Biochemist: This site asks a binder to cover greasy side chains while accommodating the acids, bases and exposed backbone scattered around them. What are we working with?

Structural biologist: The target is ComE operon protein 2 from Oligella, possibly just one domain of it, and the binder is a helical miniprotein of 65 residues. All structures and outcomes here are computed, so calling a design better or worse reflects a predicted interface, not a measured affinity.

Biochemist: The target sequence is MATETRELNKVRKFLKFIPTAEGLAEQSKDPSTKVGAIALDDDFNVRSVGYNGFPRGVDDNEAYYEDRETKYKRISHAEMNVVAQAARTGVSINGCTLLLTSLFPCSTCTKILIQAGIRRILAPNVKMGDVWRHEWEISKQLCKEAKVRVYGYNPLNPKEVQVII

The starting binder is SNLTLAQQQHVMLEEAQAAGLSAEEFRRQLRRFARRNASRMTAEDWRYYRFLMNAAPKILDGEAD

Predicted structure:
């Protein structure tokens, strides 16, 4: 109880960065889906950031965002871009907490986050459709095995936090 | 209604999920709701509006990130 309360209080401190992550999301050129992500250390220093978009230098004409199949193949996810930015700048995100403004990461992004040393993931927790729920079950199992803690926050009231893993 | 406008938007999402609406159909309904209520929308109501507009494809269409 006391240890769990201290952990949740720490999580709530990380969640104070939601407006910053939402501001990053607004940088995305995707007209329909804007996702922001921040990697924070245990002292609440911002170690890396990312938002979804086509990779650096890739043609980002609006027409490519309008065709769903083209966008899907060209987009780089916010979670992935956090790791790539850390690699590009040489700033380690080992041991960091990842804060997302969109749903929990897919299994591909989860694997990359684990390999980068992410220890905690915070994301909005809303009811998902069947396809996302299945994919999320895979991601949850990976996080459980890798001892990555996972928390869902209520986007209507971010002080409401659910322990997922 | 005793619900905030953000809470009413959440009910609209739940109804859209139950009805099997696409993200595009839900977004049209949400835009109409926001236009009708614009003078009463608080900063928190607009924040939740933006969250729903951004998340709808993943929630309703099952799109990957």
């Amino acid at each position: 109880m006391a240890t769990e309360t201290r952990e949740l209080n720490k999580v709530r401190k990380f969640l104070k960065f939601i407006p910053t992550a939402e501001g990053l999301a607004e940088q995305s050129k995707d007209p329909s889906t804007k996702v922001g992500a921040i990697a924070l250390d245990d002292d609440f220093n911002v170690r890396s950031v990312g938002y979804n978009g086509f990779p650096r230098g890739v043609d980002d004409n609006e027409a490519y965002y309008e065709d769903r199949e083209t966008k899907y193949k060209r987009i780089s996810h916010a979670e992935m871009n956090v790791v790539a930015q850390a690699a590009r700048t040489g700033v380690s995100i080992n041991g960091c907490t990842l804060l997302l403004t969109s749903l929990f990461p897919c299994s591909t992004c989860t694997k990359i986050l684990i390999q980068a040393g992410i220890r905690r993931i915070l994301a909005p927790n809303v009811k998902m459709g069947d396809v996302w729920r299945h994919e999320w079950e895979i991601s949850k199992q990976l996080c459980k095995e890798a001892k990555v803690r996972v928390y869902g926050y209520n986007p209507l009231n971010p002080k409401e936090v659910q322990v997922i893993i | 209604s005793n619900l905030t406008l953000a809470q009413q938007q959440h009910v609209m999402l739940e109804e859209a999920q139950a009805a099997g609406l696409s993200a595009e159909e839900f977004r049209r309904q949400l835009r109409r709701f926001a236009r009708r209520n614009a003078s009463r929308m608080t900063a928190e109501d607009w924040r939740y509006y933006r969250f729903l507009m951004n998340a709808a494809p993943k929630i309703l269409d099952g799109e990957a990130d």

The first change is p.Tyr48Val. What does that tyrosine touch?

Structural biologist: From the binder's third helix, it rests against the target's Pro155 and Leu156. Valine is expected to reduce affinity sharply. The design cannot be placed on the target with confidence, so its contacts are unknown. Probably valine is too short to cover that hydrophobic pair, and its branching also suits a helix poorly. Tyrosine stays.

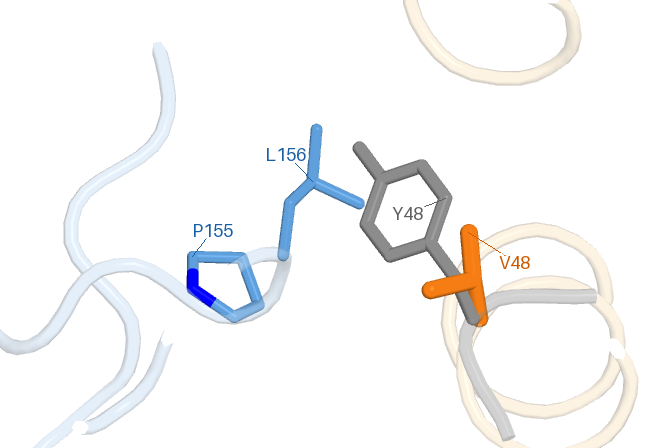
The change p.Tyr48Val beside the target's Pro155 and Leu156, with the old side chain gray, the new one orange and target residues blue. Dashes in these pictures mark polar contacts in a single prediction; the text follows the consensus of the predictions, so the two can differ.

Biochemist: What about p.Ala64His, in the binder's tail?

Structural biologist: Ala64 only grazes the target's Tyr72 and Trp132. With histidine, predicted affinity is essentially unchanged from the starting design. The ring lies against the target's His77 and Cys106, but perhaps the cost of holding a loose tail in place offsets the added contact. The change is not kept.

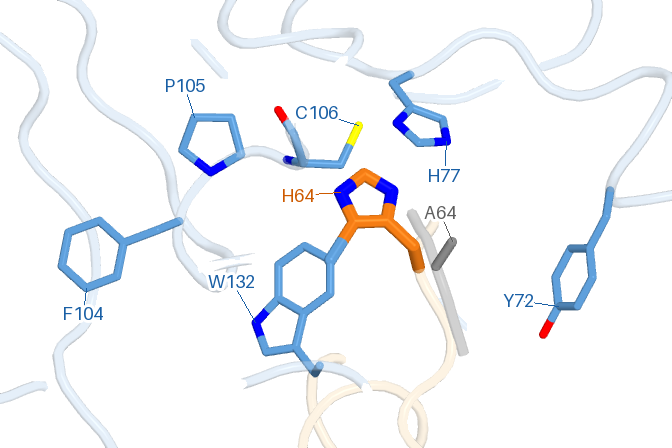
The change p.Ala64His, with the target's Tyr72, His77, Cys106 and Trp132.

Biochemist: And p.Arg47Gln, back on the third helix?

Structural biologist: Arg47 lies against the target's Glu22, forms a salt bridge with it, and hydrogen-bonds to the backbone of the target's Pro155. This change is expected to reduce affinity. No reliable binding arrangement emerges, but glutamine is shorter and neutral, so losing the charge pair is a plausible cause. Arginine remains.

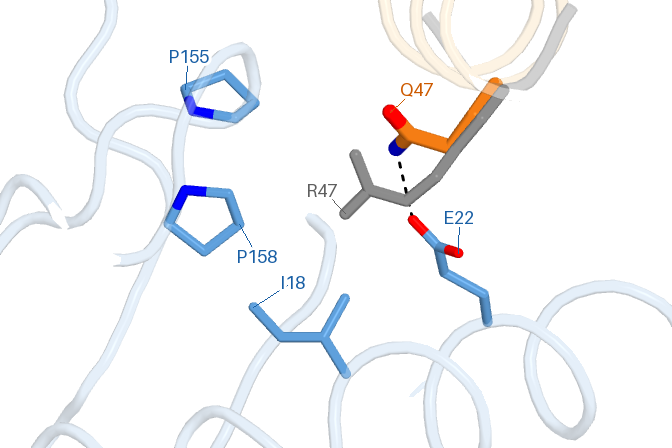
The change p.Arg47Gln, with the target's Glu22 and Pro155.

Biochemist: How does p.Asn54Asp fare?

Structural biologist: Asn54, on the same helix, sits against the target's Lys34. Aspartate is expected to reduce affinity relative to the starting design. It keeps that contact and even adds a hydrogen bond to the Lys34 backbone, but forms no salt bridge with the lysine. The new negative charge may be costly to shield from water, or repelled by the target's nearby Glu26. Asparagine is retained.

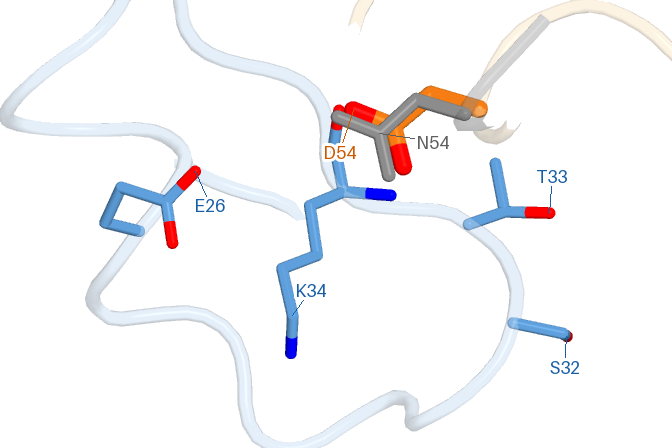
The change p.Asn54Asp, with the target's Glu26, Ser32, Thr33 and Lys34.

Biochemist: Next door is p.Met53Arg. What is the methionine doing?

Structural biologist: It just brushes the target's Ser32. Arginine here is expected to enhance affinity. It reaches the target's Glu26 and forms a salt bridge, which likely explains the gain: a long, flexible side chain now ends in a charge that complements its surroundings. This becomes the best design so far, and Arg53 is carried forward.

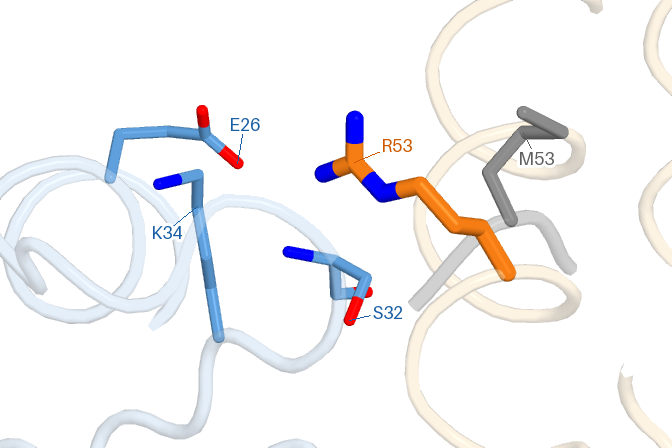
The change p.Met53Arg, with the target's Glu26, Ser32 and Lys34.

Biochemist: On that background, what does p.Asp61Met do?

Structural biologist: Asp61 is in the binder's tail and has no persistent contact with the target. The change is expected to enhance affinity over the best design so far, and it is kept. Methionine finds no lasting partner either. However, the binder's Lys58 regains a hydrogen bond to the target's Ser102, seen in the starting design, and adds a backbone-to-backbone bond with the target's Gly129. The effect is probably indirect, perhaps through how the end of the helix settles.

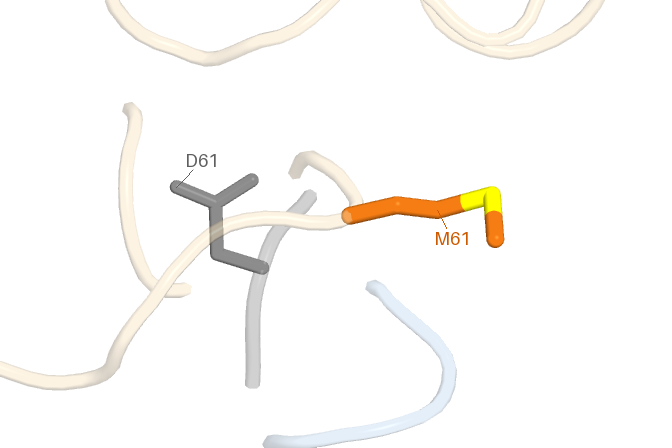
The change p.Asp61Met, with no target residue near enough to be drawn.

Biochemist: What happens with p.Arg27Tyr, on the second helix?

Structural biologist: At this point Arg27 touches the target's Ser32, hydrogen-bonds to its backbone, and also bonds to the target's Thr33. The prediction is reduced affinity. Tyrosine preserves only the bond to the Ser32 backbone. Elsewhere, the binder's Asn54 trades its bond to the target's Lys34 backbone for one to Glu26, and the binder's Lys58 loses its link to Gly129. A stiff ring with a single hydroxyl seems less able to serve this polar loop than flexible arginine with its several donors. Arg27 stays.

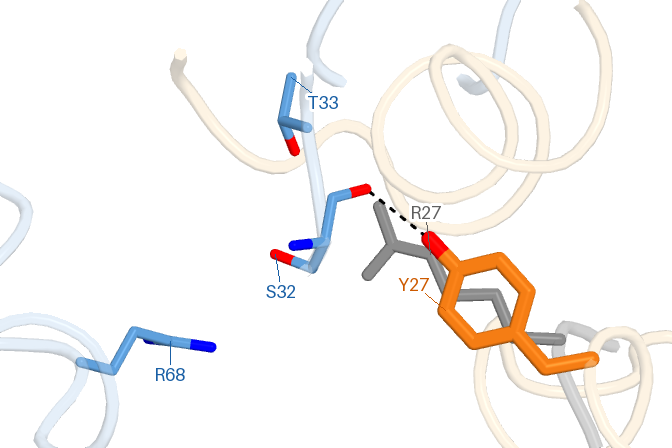
The change p.Arg27Tyr, with the target's Ser32, Thr33 and Arg68.

Biochemist: Then p.Glu63Lys reverses a charge in the tail.

Structural biologist: Glu63 makes a salt bridge with the target's Arg68 in the starting design, but only skims it in the best design so far. The reversal is expected to leave affinity about the same. Lysine makes glancing contact with the target's Val131, so one marginal contact seems to replace another. It is not adopted.

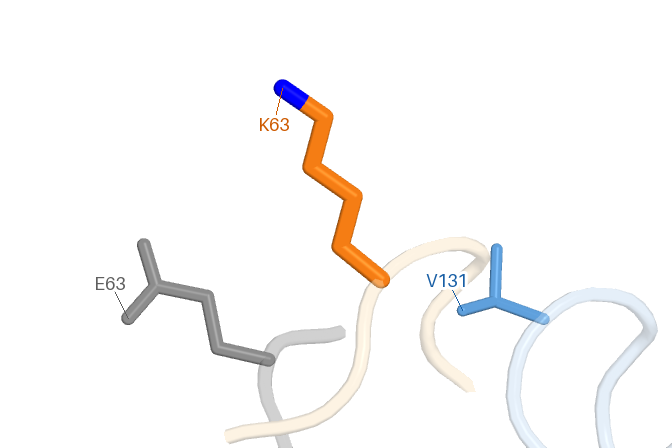
The change p.Glu63Lys near the target's Val131, with the old binder laid onto the new pose.

Biochemist: Where does p.Lys58Ala act?

Structural biologist: Late in the third helix. Lys58 hydrogen-bonds to the target's Ser102, lies against Leu103 and Trp132, and pairs its backbone with that of Gly129. A large reduction in affinity is expected. Alanine still touches both hydrophobic residues and keeps the backbone bond, but the Ser102 bond is gone. That suggests lysine's amino tip matters, possibly along with the surface its long stem covers. The change is dropped.

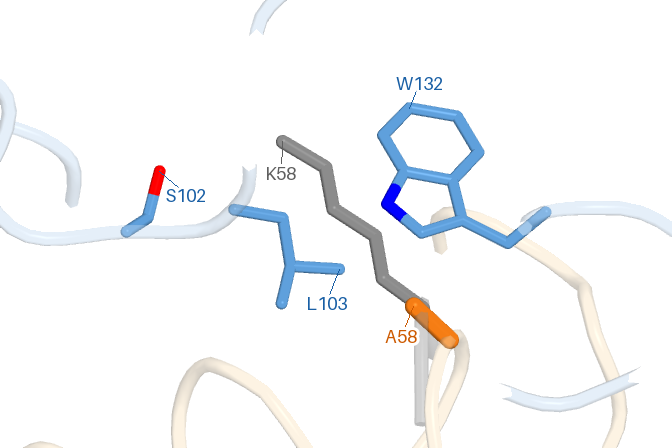
The change p.Lys58Ala, with the target's Ser102, Leu103 and Trp132.

Biochemist: And p.Lys58Glu at the same position?

Structural biologist: It replaces the same lysine, with its contacts to the target's Ser102, Leu103, Trp132 and Gly129. Glutamate is expected to reduce affinity, though less severely than alanine. It touches Leu103 and hydrogen-bonds to its backbone, but loses the other partners. The binder's Arg27 also lets go of the target's Thr33, and Asn54 switches from the Lys34 backbone to Glu26. Glutamate's length and new bond may compensate in part, yet neither replacement engages Ser102. Lysine stays.

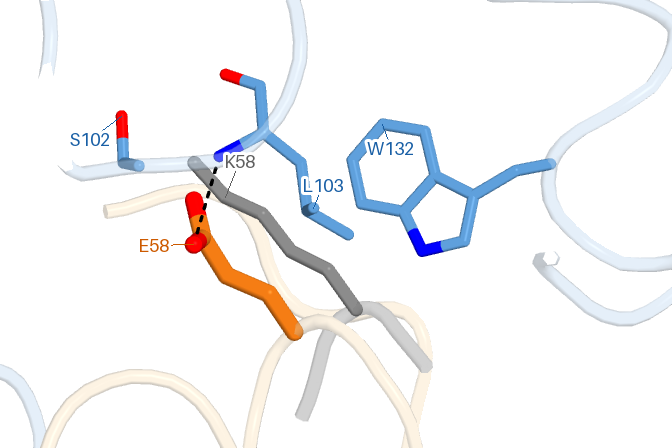
The change p.Lys58Glu, with the target's Ser102, Leu103 and Trp132.

Biochemist: What of p.Ile59Leu, which swaps one isomer for another?

Structural biologist: Ile59 nestles against the target's Leu103 and Val126. Leucine is expected to enhance affinity. It keeps both contacts and adds a hydrogen bond between its backbone and that of the target's Gly129. Leucine branches farther from the main chain and suits helices better, which may let the backbone approach that loop. The best design so far now carries Arg53, Leu59 and Met61.

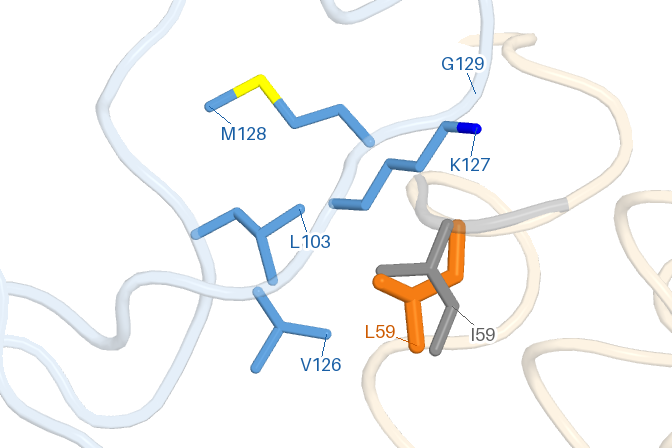
The change p.Ile59Leu, with the target's Leu103, Val126 and Gly129.

Biochemist: How about p.Ala38Arg?

Structural biologist: Ala38, on the second helix, has no regular partner on the target. No appreciable shift in affinity is expected. Arginine finds no partner either, and presumably just faces water. It is not carried forward.

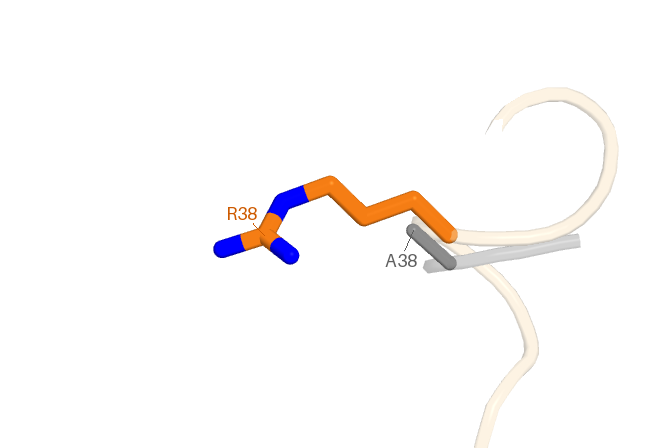
The change p.Ala38Arg, with no target residue within drawing range.

Biochemist: And p.Ala43Lys?

Structural biologist: Ala43 sits early in the third helix, without sustained target contact. Predicted affinity holds level with the best design so far. Lysine also stays clear of the target. A hydrogen bond appears between the binder's Glu63 backbone and the target's Arg68, but apparently adds little. Alanine remains.

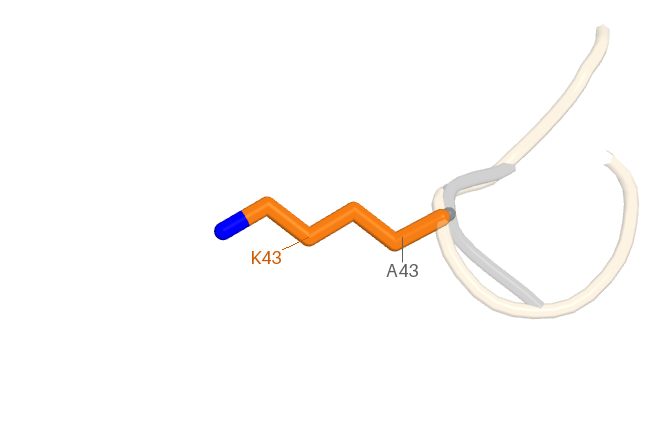
The change p.Ala43Lys, with no target residue close enough to show.

Biochemist: Now p.Glu63Lys appears on the Leu59 background. What is the glutamate touching here?

Structural biologist: It forms a salt bridge with the target's Arg68. Once again, affinity is expected to stay much the same. Lysine has no stable contact, but the binder's Asp65 takes over the bridge to Arg68. The tail seems flexible enough for one acid to stand in for another. Glu63 is retained.

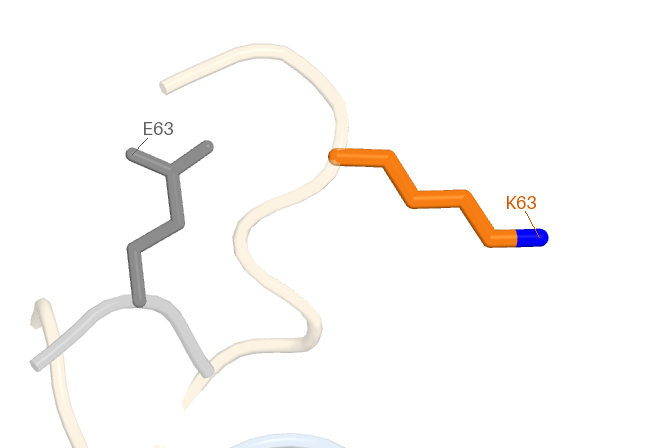
The change p.Glu63Lys, with the old binder laid onto the new pose and no target residue near enough to draw.

Biochemist: What does p.Glu44Lys do?

Structural biologist: Glu44, on the third helix, makes no consistent contact with the target. The expected effect on affinity is negligible. Lysine makes none either, so the sign of the charge here probably matters little. The change is set aside.

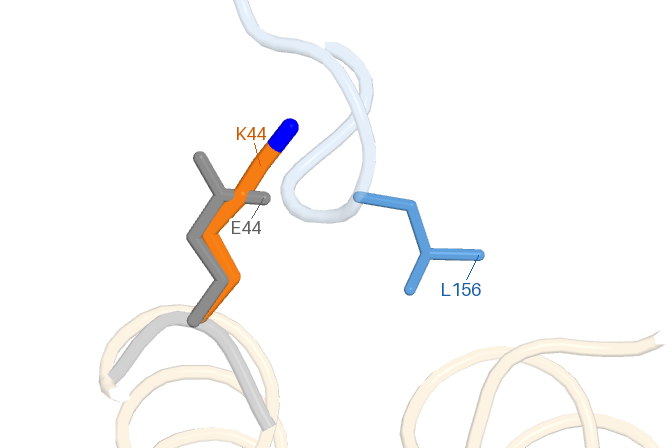
The change p.Glu44Lys, with the target's Leu156.

Biochemist: And p.Phe51Leu?

Structural biologist: Phe51 projects from the third helix onto the target's Leu103, Pro124, Val126 and Pro155. Compared with the best design so far, leucine is expected to reduce affinity. It still meets the prolines but loses Leu103 and Val126. Being hydrophobic is apparently not enough, since spanning this patch seems to need the ring's breadth. Phenylalanine stays.

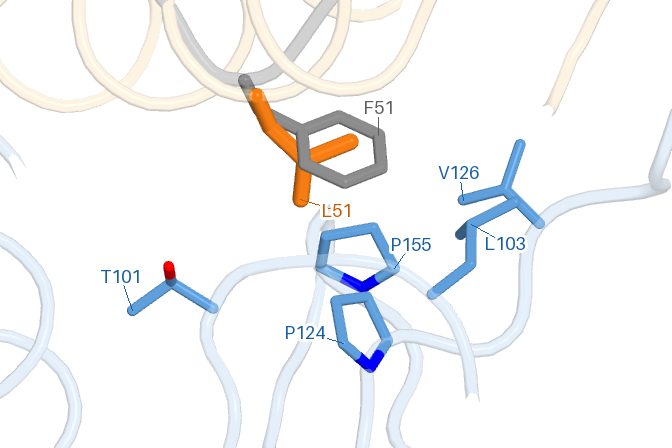
The change p.Phe51Leu, with the target's Leu103, Pro124, Val126 and Pro155.

Biochemist: Which design comes out best overall?

Structural biologist: The one combining p.Met53Arg, p.Asp61Met and p.Ile59Leu. Together they are expected to enhance affinity greatly over the starting design, and the interface is predicted with confidence.

Its sequence is SNLTLAQQQHVMLEEAQAAGLSAEEFRRQLRRFARRNASRMTAEDWRYYRFLRNAAPKLLMGEAD

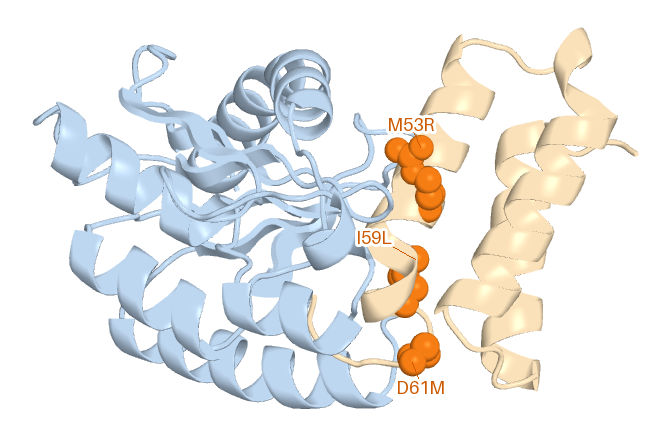
The whole final complex, with the target pale blue, the binder pale orange and the side chains changed from the start as orange spheres.

Biochemist: So what does this target want from a binder?

Structural biologist: The predictions favor an interface carried mainly by the third helix. They favor broad aromatic side chains at binder positions 48 and 51, covering the target's hydrophobic surface from Leu156 and Pro155 to Val126 and Leu103. Leucine at 59 extends that cover, with its backbone bonded to the target's Gly129.

Around that core, they favor long, basic side chains with specific target partners: Arg47 for Glu22, Arg53 for Glu26, Lys58 for Ser102, and Arg27 for Ser32 and Thr33. Neutral asparagine is preferred to aspartate at binder position 54, and methionine to aspartate at 61, though that benefit looks indirect.

The predictions argue against shrinking the aromatics, giving up the basic side chains at 27, 47 and 58, or placing acids at 54 and 58. Positive charge without a partner, as at 38, 43, 44 and 63, brings no expected gain.